Q: The target is a SnoaL-like domain-containing protein from an unclassified Microbispora, possibly just one domain of it: MPATPRDLLDRFQQAMLDFSPDSLADLFADEAIYEFVFWTPHRGPSQRYDGREEIRAGFRAAWGSVSKSPLTGFREVCVHETADAEVIISEGEMNAVNHATGRPFTSRFVLVLRARDGRIVHLRDYSDVLRTAAGLGRLTQLFDQVHAESAL

The starting design is a 90-residue minibinder: SNRERVTDRKEDKLESQLSRLEELAERAKDNPALLDIVEEAYDNVKDEYDLFMAAKDGFDEEDVDFIDAALENNNFDYDKLADIFRRRRR

Predicted starting complex, target first:
């Protein structure tokens, strides 16, 4: 009866396509962790949301400034069952469009998803931040944010 | 005027972004993966620039206020900006 890790992965991908912070956050346990692996500094705490409500607020902030989802689909998704029944790994290609320019782009990802009691308890998101920023025309803004934070 | 101030600032910002990406491309010339990323970014900024230049004389006050807010905040909705540029091009 509880959602499987595979069920949760499918719903996660659909919530991303639906551009719905609420649908996304509702898949997570109350104290779940959403971790952004490639935004994490080499020697420091991981960049993450701690808990369902931080996940909701974070995606509301990120997606509330965009009128239309850039995501158009996923391709070549390969799902790996693991020896730990709670853990599933997904890798594949995110397909998207820059609505400002009409240009399609792609970005690859790996997701490591742990599920318990029908909810996601930990998600490690290995999305390609540079290709996504470049495809959205935000590469220089990304560099400006990093520069300001590091005082470089 | 406020319109002129805001549109000049946006134009200058886009031109600066293009110049920075050109410089990054030169530095990346021996790194095909990085060059590919920089060139994709450049093409997207260039398309935004061309749309902006075609539309800039037609912005109404609400459009100008939206662009002004975006210039002070990097969490800006590029899709909405492009819609504004497309609608005002005519």
């Amino acid at each position: 009866m509880p959602a499987t890790p595979r069920d949760l992965l499918d719903r996660f991908q659909q919530a991303m396509l639906d551009f719905s912070p609420d649908s996304l956050a509702d898949l997570f346990a109350d104290e779940a962790i959403y971790e952004f692996v490639f935004w994490t500094p080499h020697r420091g705490p991981s960049q993450r949301y701690d808990g369902r409500e931080e996940i909701r607020a974070g995606f509301r902030a990120a997606w509330g400034s965009v009128s239309k989802s850039p995501l158009t689909g996923f391709r070549e998704v390969c799902v790996h069952e693991t020896a730990d029944a709670e853990v599933i790994i997904s890798e594949g290609e995110m397909n998207a469009v820059n609505h400002a320019t009409g240009r399609p782009f792609t970005s690859r990802f790996v997701l490591v998803l742990r599920a318990r009691d029908g909810r996601i308890v930990h998600l490690r998101d290995y999305s390609d931040v540079l290709r996504t920023a470049a495809g959205l025309g935000r590469l220089t803004q990304l560099f400006d944010q990093v520069h300001a934070e590091s005082a470089l | 005027s406020n319109r002129e101030r805001v549109t000049d600032r946006k134009e200058d910002k886009l031109e600066s972004q293009l110049s920075r990406l050109e410089e990054l491309a030169e530095r990346a010339k021996d790194n095909p993966a990085l060059l590919d990323i920089v060139e994709e970014a450049y093409d997207n900024v260039k398309d935004e620039y061309d749309l902006f230049m075609a539309a800039k004389d037609g912005f109404d006050e609400e459009d100008v206020d939206f662009i002004d807010a975006a210039l002070e905040n990097n969490n800006f909705d590029y899709d909405k900006l492009a819609d504004i540029f497309r609608r005002r091009r005519r």

Where do they meet?

A: The binder's first two helices lie against a largely helical stretch of the target, L130 to D144. Its second and fourth helices also reach the target's N98 to R103, including a loop that carries A100 and T101. All structures and binding effects here are computed, not measured, and may be mistaken. Each design is compared with the best so far, called the reference.

Q: In your view, is the binder mutation E40F a gain or a loss for binding?

A: A predicted loss. E40, in helix 2, rests against the target's A134 and G135. With phenylalanine, no reliable pose emerges. The rigid ring may fit poorly so close to the target's backbone, but that is a guess.

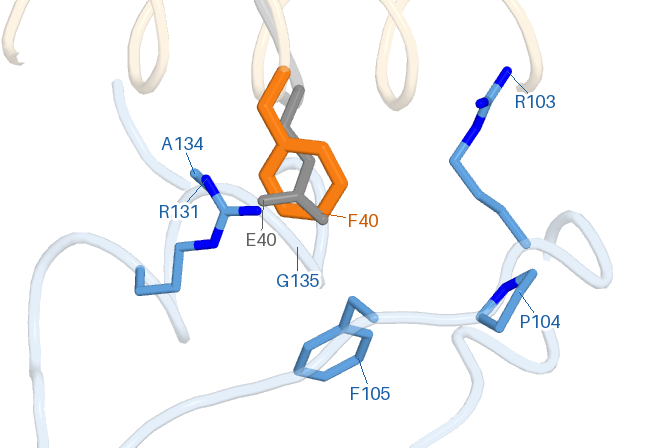
E40F near the target's R131, A134 and G135, with the old side chain gray, the new one orange and target residues blue. These views use one predicted model apiece and draw its polar contacts as dashes; the discussion ignores those that don't recur across predictions.

Q: If I introduce E11R, does binding go down?

A: No, it is predicted to hold steady. Neither side chain at this helix 1 position makes lasting contact with the target, which probably explains why reversing the charge matters little. The reference keeps E11.

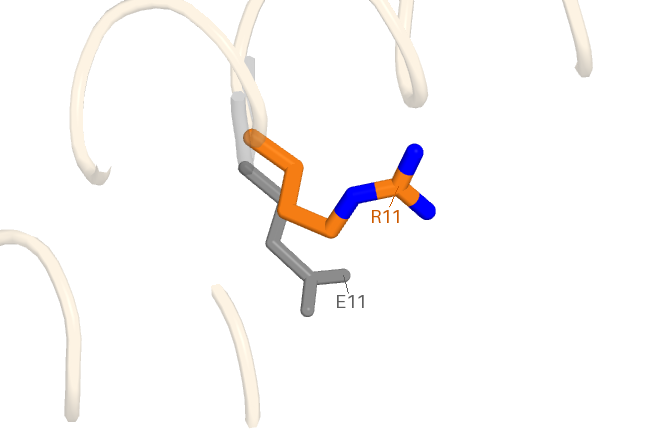
E11R, with no target residue close enough to be drawn.

Q: Is binding lower or higher after I37V?

A: Neither; it is modelled as essentially the same. I37, in helix 2, sits against the target's L130 and R131. Valine keeps both and adds L139 as the pose shifts, while the binder's N44 loses a hydrogen bond to the target's A134 backbone. Either branched side chain seems adequate, and I37 stays.

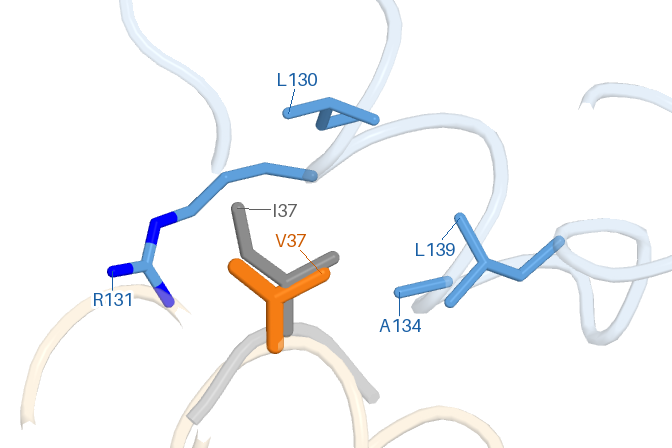
I37V beside the target's L130, R131, A134 and L139.

Q: With E48I, would the complex be more or less stable?

A: More stable, by prediction. E48, in helix 2, only grazes the target's T101, whereas isoleucine nestles against both A100 and T101. Their methyl groups plausibly suit a hydrocarbon neighbor better than a charge. The pose shifts and N44 again loses its bond to A134, yet this design becomes the reference.

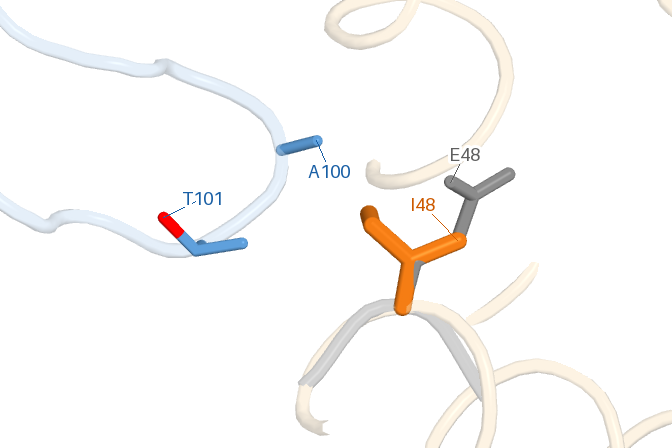
E48I beside the target's A100 and T101.

Q: Is Y78K a gain or a loss?

A: A large predicted loss. Y78, in helix 4, lies on the target's G137. With lysine the pose moves, and residue 78 instead makes a backbone-to-backbone hydrogen bond with the target's H99. Some contacts appear elsewhere, but the binder's F76, D79 and A82 lose theirs with R138, H99 and A100. A flat ring probably covers the exposed glycine better than a flexible, charged chain.

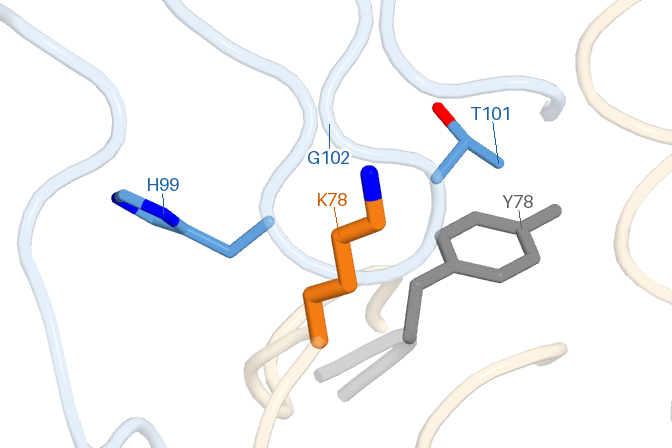
Y78K near the target's H99, T101 and G102, with the old binder laid onto the new pose.

Q: If I introduce E40K, does binding go down?

A: Yes, it is expected to drop. Glutamate lies against the target's A134 and G135, but lysine merely brushes A134, and the binder's D79 leaves the target's H99. A positive charge may be unwelcome near the target's R131.

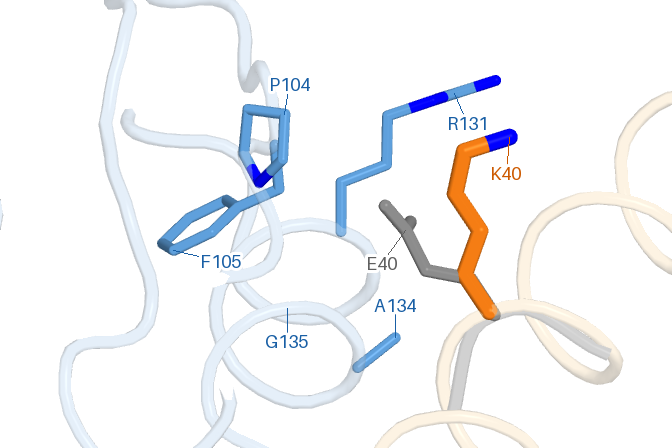
E40K near the target's F105, R131, A134 and G135.

Q: Is binding lower or higher after L51K?

A: Much lower, as modelled. L51, in helix 2, hardly reaches the target's A100. Lysine hydrogen-bonds to that residue's backbone, but the binder's R20, F76 and D79 lose contacts with T140, R138 and H99. Perhaps leucine helps hold the binder's own helices in place, which a new hydrogen bond cannot make up for.

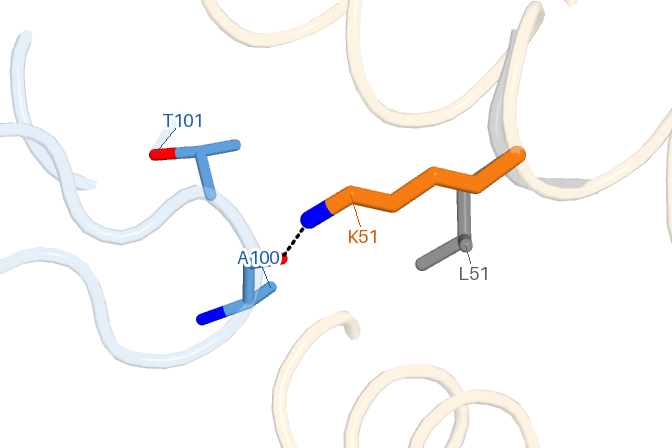
L51K beside the target's A100 and T101.

Q: With L21M/D43N/N74I, would the complex be more or less stable?

A: Far less stable, the prediction says. In helix 1, M21 keeps leucine's contact with the target's T140, and in helix 2, N43 still leans on R103. The loop residue N74 has no lasting target contact, while isoleucine skims R138 and Q145. Elsewhere, small gains accompany I37's loss of L130. These contacts do not explain the drop, and no single mutation can be blamed.

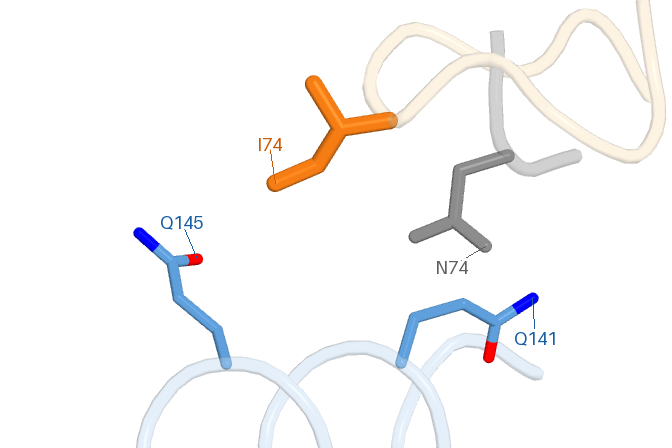
N74I near the target's Q141 and Q145.

Q: Would you call A33E a gain or a loss?

A: A predicted gain. A33, in helix 2, scarcely meets the target's R131. The longer, negatively charged glutamate forms a salt bridge with it, the likely source of the benefit, although I37 slips off the target's L130. E33 joins I48 in the reference.

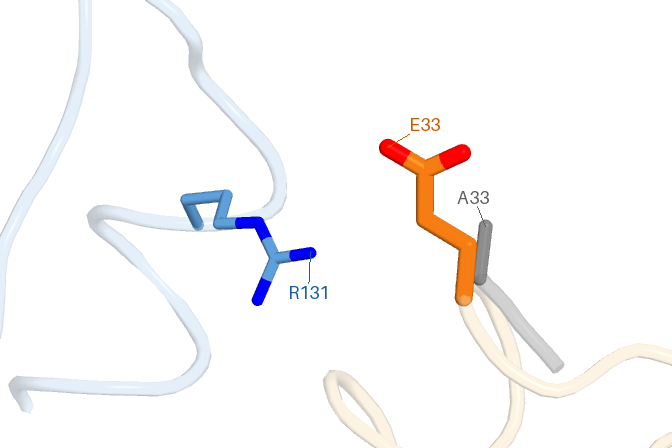
A33E beside the target's R131.

Q: If I introduce Q17M/D36A/A41D, does binding go down?

A: No, it goes up in the prediction, and all three are carried forward. In helix 1, M17 trades glutamine's packing on the target's T140 for glancing contacts with G137, T140 and Q141. In helix 2, A36 gives up a salt bridge to R131. D41 keeps alanine's contacts with A134 and L139, adds G137, and hydrogen-bonds to the backbone of R138 and L139. The binder's Y78 also gains a bond to G137's backbone. Aspartate is well suited to accepting bonds from backbone NH groups at the start of a helix, but this design alone cannot divide the credit.

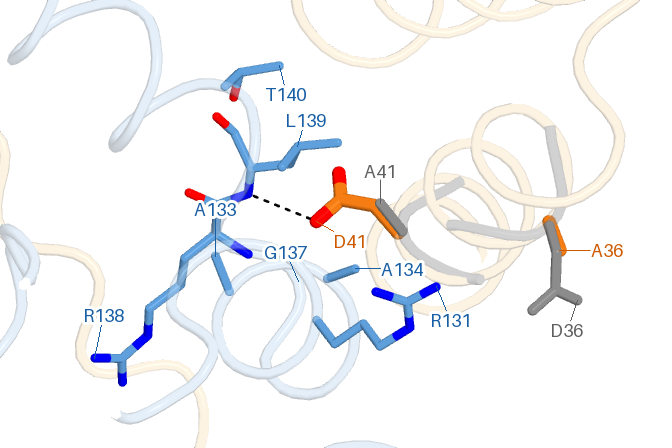
A41D and D36A near the target's R131, A134, G137, R138 and L139.

Q: Is binding lower or higher after L21A?

A: Lower, as computed. Leucine presses on the target's T140, which alanine is almost too short to reach. The binder's Y78 picks up the target's L136, but that apparently does not replace the lost packing. L21 stays.

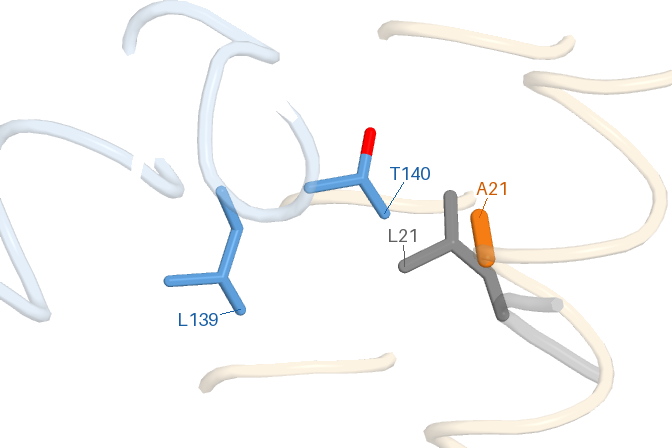
L21A beside the target's L139 and T140.

Q: With V45Y, would the complex be more or less stable?

A: It is predicted to be much less stable. V45, in helix 2, fits against the target's G137, while tyrosine makes only faint contact despite its size. The space probably suits a compact side chain and leaves the ring no good way to settle.

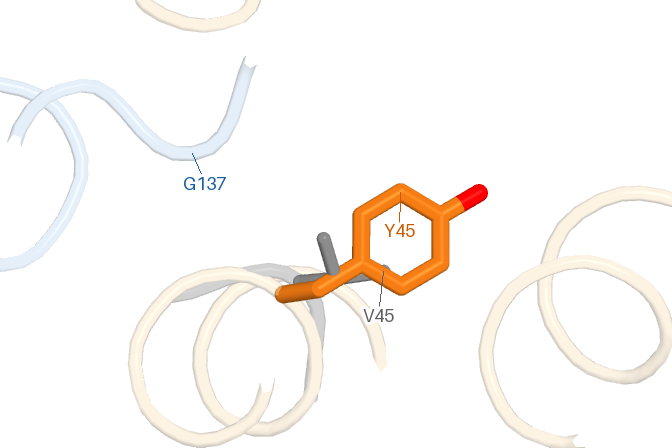
V45Y beside the target's G137.

Q: Is I48S a gain or a loss?

A: A loss, going by the model. Isoleucine covers the target's A100 and T101, while serine just grazes T101, as glutamate did. Y78 gains contact with the target's R138, but the design is still rejected. Together, the variants suggest that position 48 benefits from nonpolar bulk, and that removing the charge is not enough.

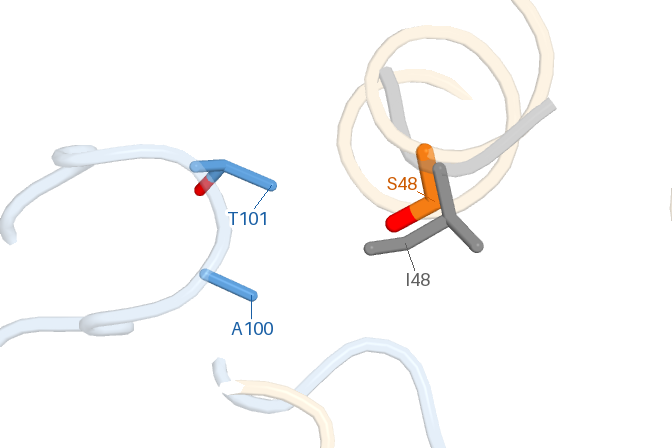
I48S beside the target's A100 and T101.

Q: If I introduce D41A, does binding go down?

A: Yes, predicted binding drops sharply. Alanine cannot make aspartate's hydrogen bonds to the target's R138 and L139 backbone, and no dependable pose is found. This reversal isolates D41 as important to the current reference. Earlier designs managed with alanine, but they also had Q17 and D36.

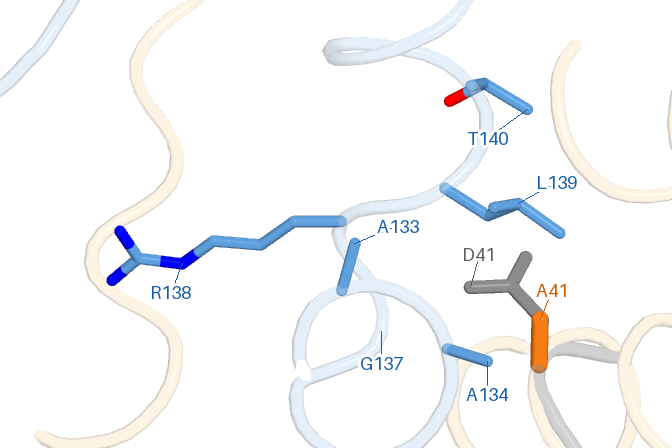
D41A near the target's A134, G137, R138 and L139.

Q: Is binding lower or higher after L24W/E40I/D43N?

A: Neither; the prediction is about level. In helix 1, W24 extends leucine's contact with the target's F143 to L139 and T140. I40 keeps A134 but loses G135, and N43 leans on R103, which aspartate only brushes in the reference. Gains and losses may cancel, or each mutation may matter little. The reference is unchanged.

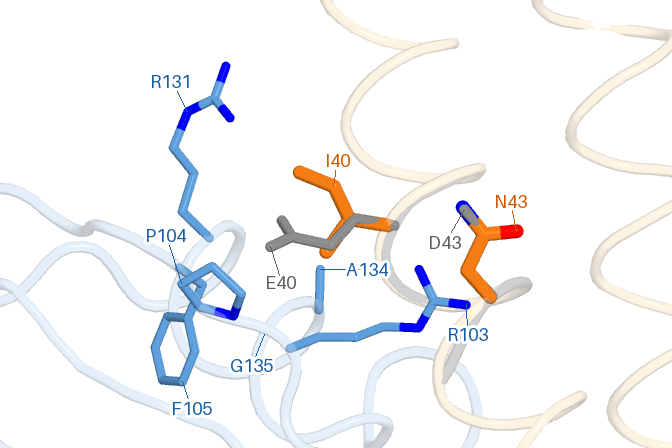
E40I and D43N near the target's R103, R131, A134 and G135.

Q: Which design comes out best overall?

A: The one carrying Q17M/A33E/D36A/A41D/E48I, with a confidently modelled interface and far better predicted binding than the start: SNRERVTDRKEDKLESMLSRLEELAERAKDNPELLAIVEEDYDNVKDIYDLFMAAKDGFDEEDVDFIDAALENNNFDYDKLADIFRRRRR

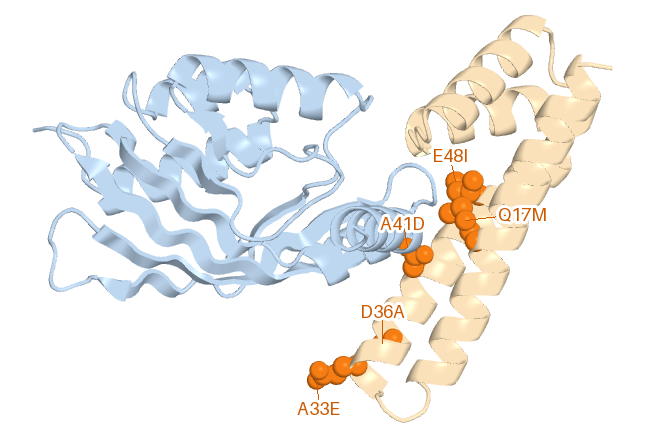
The final complex, with the target pale blue, the binder pale orange and side chains that differ from the start as orange spheres.

Q: So what does this target want from a binder?

A: The predictions favor an interface centered on the binder's helix 2. It has aspartate at 41 for the target's R138 and L139 backbone, compact valine at 45 against G137, and nonpolar isoleucine at 48 over A100 and T101. N44 hydrogen-bonds to both parts of the site and D47 pairs with R103, though neither is tested by mutation. Glutamate at 33 is favored near R131, although its salt bridge is not among the final design's steady contacts.

On the flanks, the predictions favor leucine at 21 against the target's T140 and tyrosine at 78 over G137, with L24 meeting F143 and R20 pairing with D144. They argue against lysine at 40, 51 or 78, phenylalanine at 40, tyrosine at 45, and shrinking the side chains at 21, 41 or 48.